# Shaping an antibody interface for FlgN

The target is the flagellar protein FlgN from Cytophagales.

Target sequence: MQPRPLPALQQLQQLHDQLLGLSAYLAADQQVMLRLCREAPAELTRLAGLGLTEGWRRQVRASQELLELACREAAQPQPQWQLVLSALKGALYPWAHLPPPRREPFNPVGPHF

Starting antibody Fv, numbered sequentially along each chain: VH: QVQLQQSGAELVKPGASVKLSCKASGYNFLSSWLQWVKQRPGQGLEWIGEISPLFGIINYNQKFKGKATLTVDTSSSTAYMQLSSLTSEDSAVYYCANNGFILAYWGQGTTLTVSS VL: DVVMTQTPLSLPVSLGDQASISCRSSQSLVNSSGNNLLHWYLQKPGQSPKLLIYKASNRQSGVPDRFSGSGSGTDFTLKISRVEAEDLGVYFCSQTRGQPYTFGGGTKLEIK

Every structure and binding outcome here comes from prediction, and none has been measured.

## The first heavy-chain loop and the light-chain flank

Problem 1. Claim: with tyrosine in place of heavy-chain Ser31, the antibody binds about as well as the starting design. True or false?

Solution. False; it is predicted to bind better. Serine in this CDR-H1 position rests against target Gln82 and Leu83. Tyrosine keeps both and reaches target Gln80, while heavy-chain Phe101 picks up target Leu85. The broader side chain probably covers more surface. This variant becomes the incumbent, the best design so far.

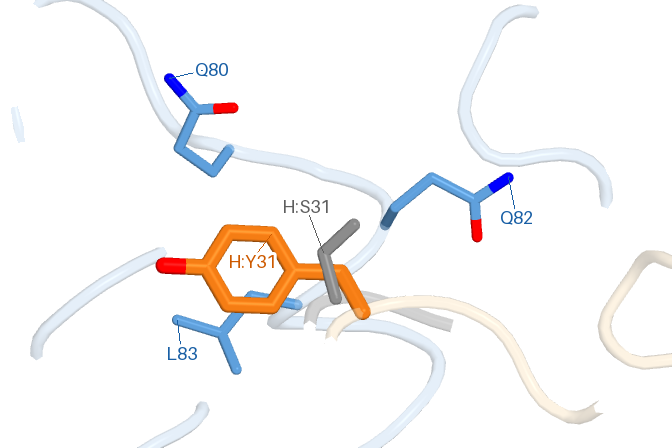
Tyrosine (orange) in place of heavy-chain Ser31 (gray), with target Gln80, Gln82 and Leu83 in blue. The close-ups each come from a single predicted structure, whose polar contacts are dashed; the text counts only contacts that most of the models share.

Problem 2. Imagine the incumbent with histidine in place of light-chain Tyr54. How would its affinity compare?

Solution. Predicted affinity is roughly unchanged. The framework tyrosine leans on target Leu26, which the smaller histidine only grazes, so this contact seems to matter little. The incumbent stays.

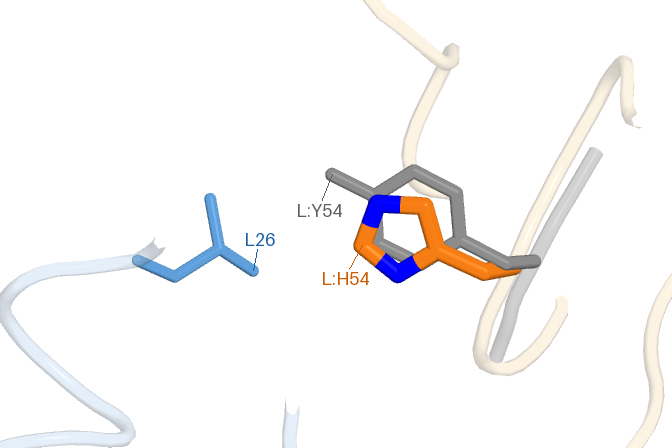
Histidine in place of light-chain Tyr54, with target Leu26.

Problem 3. Will the target be bound less tightly with histidine in place of heavy-chain Trp33?

Solution. Yes, far less tightly in the prediction. This CDR-H1 tryptophan lies against target Ser86 and Lys89, hydrogen-bonding to the serine's backbone and side chain. Histidine keeps only the Lys89 contact, and losses elsewhere include the salt bridge from heavy-chain Glu50 to that lysine. The smaller ring probably cannot span both residues. Tryptophan stays.

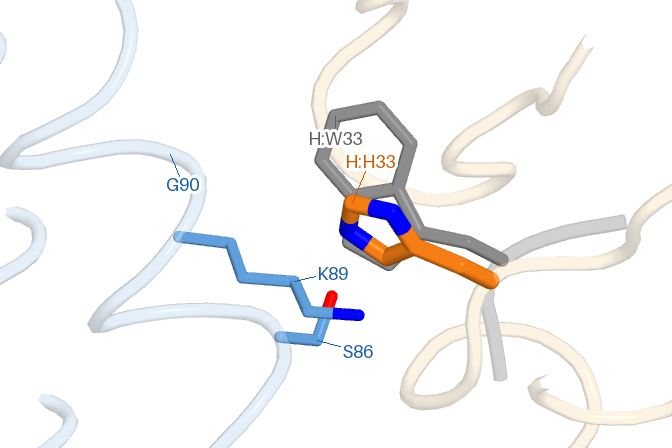
Histidine in place of heavy-chain Trp33, with target Ser86, Lys89 and Gly90.

Problem 4. With asparagine in place of light-chain Ser33, how does binding compare with the incumbent's?

Solution. It is predicted to be better. Serine in CDR-L1 hardly reaches target Gln18, whereas the longer asparagine settles against it and hydrogen-bonds to its backbone. Other contacts appear too, including a hydrogen bond from light-chain Asn31 to the backbone of target Leu20. The mutation is carried forward.

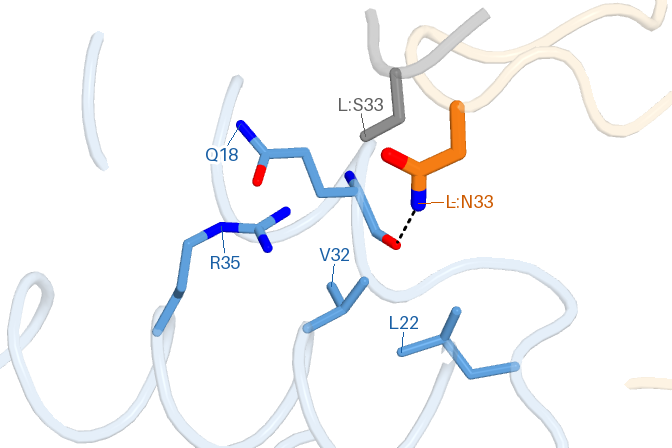
Asparagine in place of light-chain Ser33, with target Gln18, Leu22, Val32 and Arg35.

## The heavy-chain loops along the target's helices

Problem 5. Claim: glycine in place of heavy-chain Asn99 leaves binding about equal to the incumbent's. True or false?

Solution. True, as modelled. In the incumbent, this CDR-H3 asparagine has no lasting contact with the target, and glycine makes none either. A few contacts change elsewhere with no apparent net effect, and asparagine is retained.

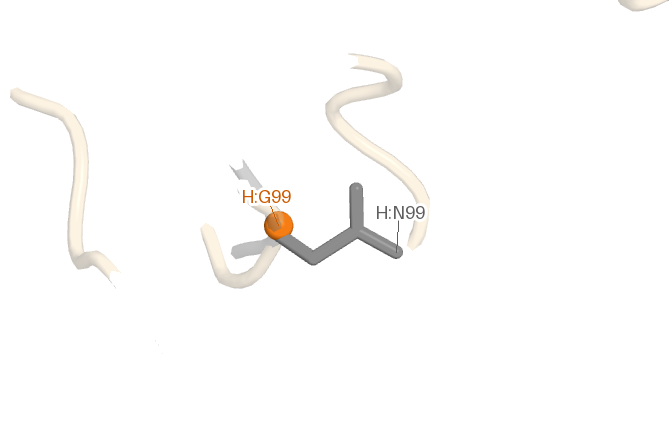
Glycine in place of heavy-chain Asn99, with no target residue near enough to draw.

Problem 6. Picture a version that differs from the incumbent only by isoleucine in place of heavy-chain Phe55. What happens to affinity?

Solution. Computed affinity is far lower. The CDR-H2 phenylalanine covers a largely nonpolar patch formed by target Leu66, Leu69, Ser86 and Ala87. Isoleucine holds only Leu66 of these and meets target Gly90, and the antibody shifts on the target. A short, branched side chain apparently lacks the reach, hydrophobic though it is. Phenylalanine stays.

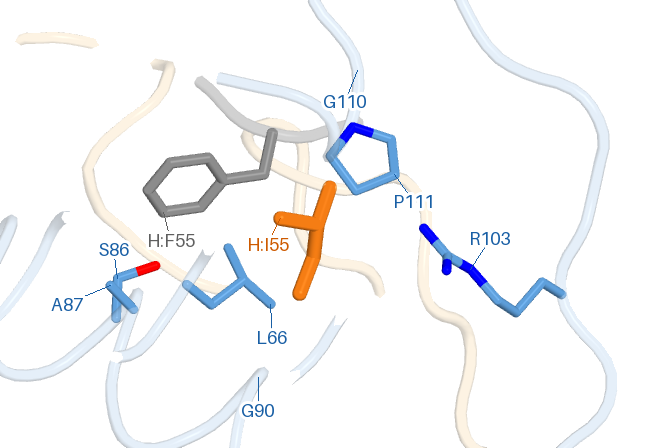
Isoleucine in place of heavy-chain Phe55, with target residues including Leu66, Ser86, Ala87 and Gly90.

Problem 7. Will phenylalanine in place of heavy-chain Tyr31 loosen the hold on the target?

Solution. No, predicted binding is about as tight. Phenylalanine still covers target Gln80, Gln82 and Leu83, although a backbone hydrogen bond to Gln82 disappears. This suggests that the first step's gain comes from the ring, with little owed to the hydroxyl. The incumbent keeps tyrosine.

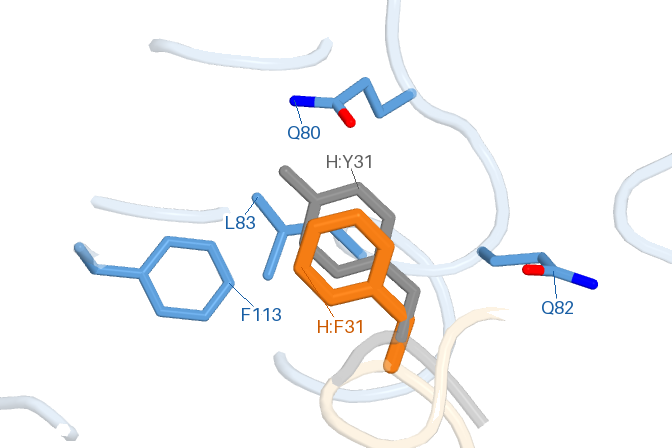
Phenylalanine in place of heavy-chain Tyr31, with target Gln80, Gln82, Leu83 and Phe113.

Problem 8. With alanine in place of heavy-chain Ile57, how does the antibody compare with the incumbent?

Solution. It is predicted to bind worse. Isoleucine in CDR-H2 only brushes target Leu66 and Gly90, and alanine loses even that. Heavy-chain Trp33 also parts from Gly90, while heavy-chain Tyr31 and Gly100 lose backbone hydrogen bonds to the target. The isoleucine's bulk may help seat the surrounding loops, and it stays.

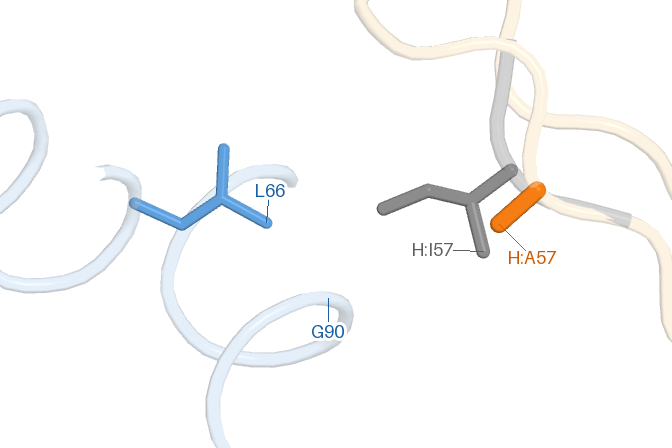
Alanine in place of heavy-chain Ile57, with target Leu66 and Gly90.

Problem 9. Claim: a variant with isoleucine in place of heavy-chain Gly100 and the incumbent bind about equally. True or false?

Solution. False; the variant is predicted to bind better. The CDR-H3 glycine offers only a backbone hydrogen bond to target Lys89. Isoleucine preserves it and fits against target Leu85, Ser86 and Lys89, probably filling empty space. Heavy-chain Ile57 also closes on target Gly90, though heavy-chain Tyr31 loses its backbone bond to target Gln82. This is the new incumbent.

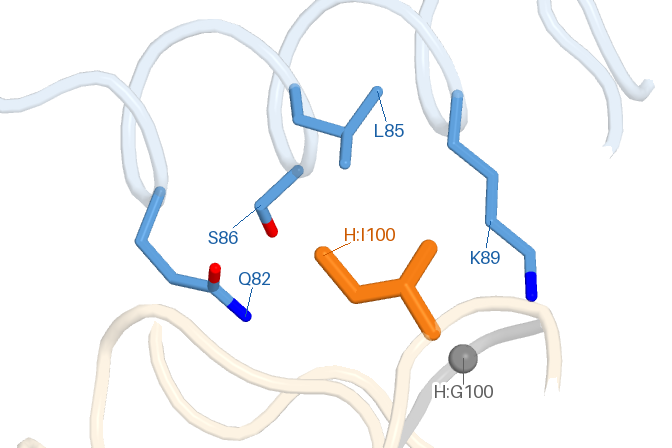
Isoleucine in place of heavy-chain Gly100, with target Gln82, Leu85, Ser86 and Lys89.

## The light-chain loops near target Asp17 and Gln18

Problem 10. Imagine the incumbent with leucine in place of light-chain Arg97. How would its affinity compare?

Solution. Modelled affinity is comparable. The CDR-L3 arginine forms a salt bridge with target Asp17 and rests on target Leu20, while leucine merely skims both. The charge pair may earn little more than it costs to draw both charges away from water. Arginine remains.

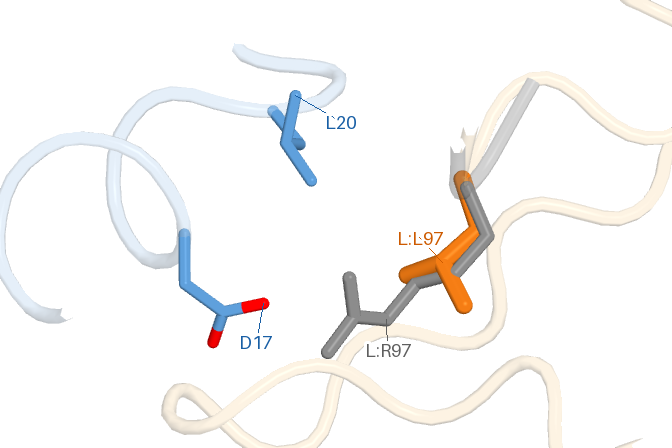
Leucine in place of light-chain Arg97, with target Asp17 and Leu20.

Problem 11. Will the target be held less tightly with isoleucine in place of light-chain Arg97?

Solution. No, about equally tightly by prediction. Isoleucine keeps the contact with target Leu20 and gives up the bridge to target Asp17, a second sign that this bridge is dispensable. The incumbent is unchanged.

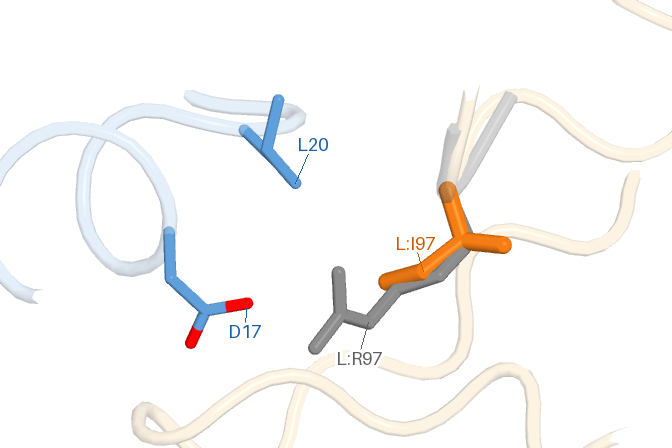
Isoleucine in place of light-chain Arg97, with target Asp17 and Leu20.

Problem 12. With lysine in place of light-chain Asn33, how does binding compare with the incumbent's?

Solution. It is predicted to be similar. Lysine still lies against target Gln18, but loses the hydrogen bond to its backbone and brings a positive charge near target Arg35. Since both changes are tolerated, reaching Gln18 may be what counts. Asparagine stays.

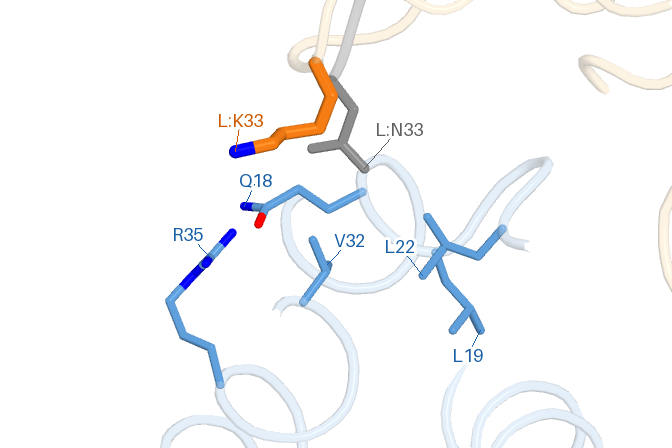
Lysine in place of light-chain Asn33, with target residues including Gln18 and Arg35.

Problem 13. Claim: leucine in place of light-chain Val30 leaves binding about equal to the incumbent's. True or false?

Solution. True, according to the prediction. Neither side chain engages the target steadily from this CDR-L1 position, and the mutation is not carried forward.

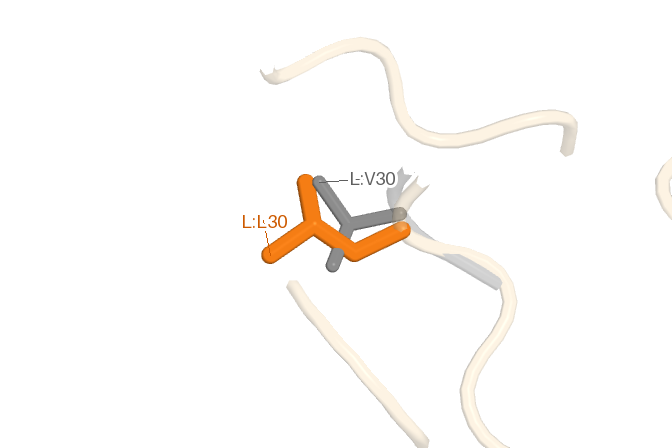
Leucine in place of light-chain Val30, with no target residue near enough to draw.

## In and around the first and second loops

Problem 14. Suppose the only change to the incumbent is methionine in place of heavy-chain Leu34. How would affinity compare?

Solution. Expected affinity is much the same. Although next to heavy-chain Trp33 in CDR-H1, this position makes no stable target contact with either hydrophobic residue. Leucine stays.

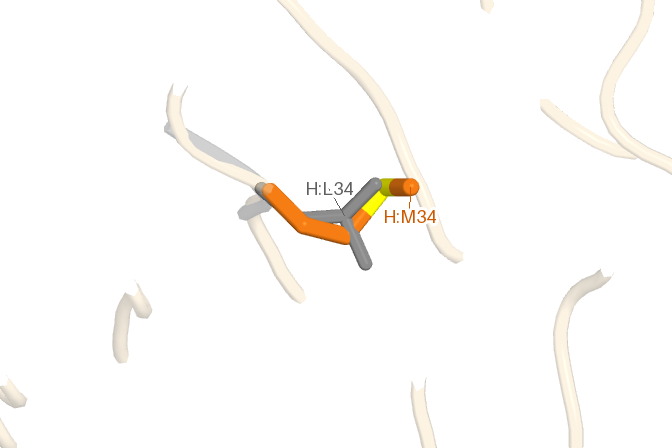
Methionine in place of heavy-chain Leu34, with no target residue close enough to show.

Problem 15. Will the target be bound less tightly with arginine in place of heavy-chain Phe55?

Solution. No, it is predicted to be bound about as tightly. Arginine gives up target Leu69, Ser86 and Ala87, but keeps target Leu66 and forms a salt bridge with target Glu65. Meanwhile, heavy-chain Leu54 takes up contact with target Leu66, Leu69 and Leu83. These gains, absent with isoleucine at this position, plausibly offset the missing ring. The incumbent keeps phenylalanine.

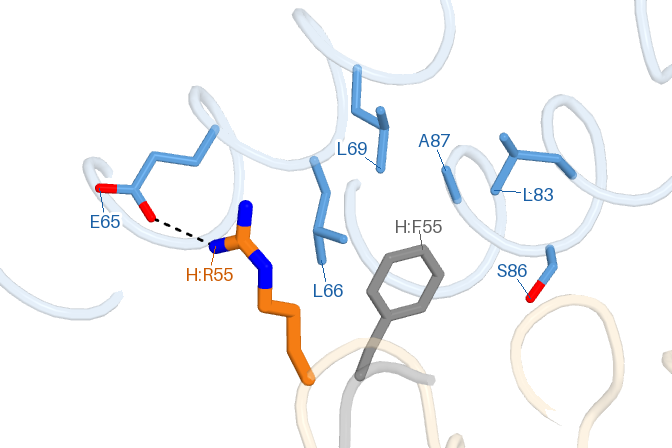
Arginine in place of heavy-chain Phe55, with target residues including Glu65, Leu66, Leu69 and Leu83.

Problem 16. With glutamate in place of light-chain Gln60, how does the antibody compare with the incumbent?

Solution. It is predicted to bind comparably. Neither residue has a sustained target contact from this CDR-L2 position, so the new charge has no evident partner there. Glutamine stays.

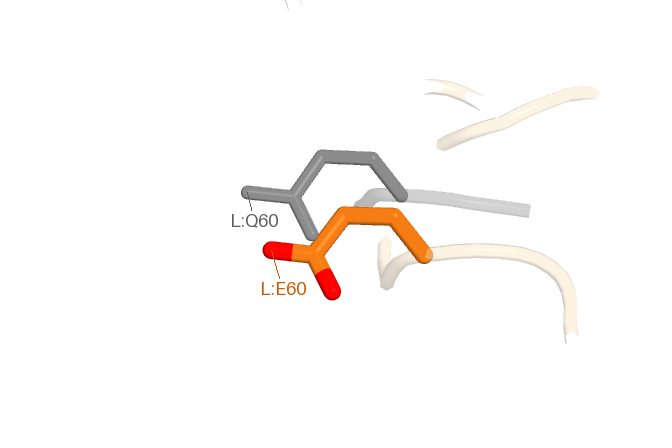
Glutamate in place of light-chain Gln60, with no target residue close enough to show.

## The whole interface

The best design carries tyrosine in place of heavy-chain Ser31, isoleucine in place of heavy-chain Gly100 and asparagine in place of light-chain Ser33. It is predicted to bind far better than the starting design, with a confidently modelled interface.

Final sequence: VH: QVQLQQSGAELVKPGASVKLSCKASGYNFLYSWLQWVKQRPGQGLEWIGEISPLFGIINYNQKFKGKATLTVDTSSSTAYMQLSSLTSEDSAVYYCANNIFILAYWGQGTTLTVSS VL: DVVMTQTPLSLPVSLGDQASISCRSSQSLVNSNGNNLLHWYLQKPGQSPKLLIYKASNRQSGVPDRFSGSGSGTDFTLKISRVEAEDLGVYFCSQTRGQPYTFGGGTKLEIK

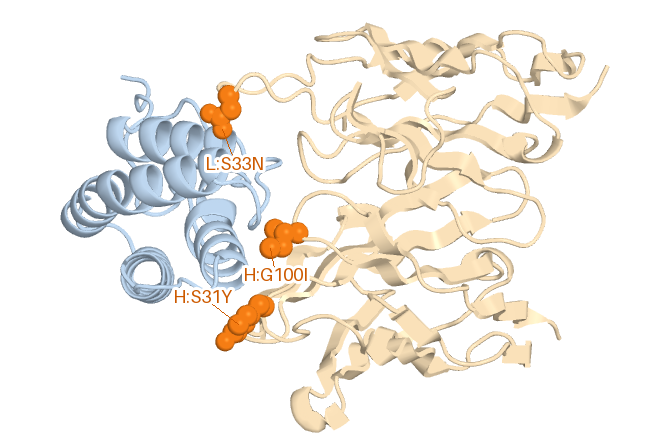
The final complex, with the target in pale blue, the antibody in pale orange and the mutated side chains as orange spheres.

The predictions favor close packing along the target helix from Gln82 to Gly90. On the heavy chain, that means an aromatic ring at position 31, tryptophan at 33 to cover and hydrogen-bond target Ser86, and isoleucine's nonpolar bulk at 57 and 100. Heavy-chain position 55 suits phenylalanine over target Leu66 and Leu69, or arginine reaching target Glu65. Light-chain position 33 favors a side chain long enough to meet target Gln18.

Heavy-chain Glu50 pairs with target Lys89, heavy-chain Phe101 spans target Leu20 and Leu85, and light-chain Asn31 and Ser32 hydrogen-bond to target Asp17, although no step tests these directly. The salt bridge from light-chain Arg97 appears optional, and the mutations at positions with no target contact bring no predicted gain. The changes to avoid are those that shrink a heavy-chain contact residue without enough in return: histidine at 33, isoleucine at 55 and, less severely, alanine at 57.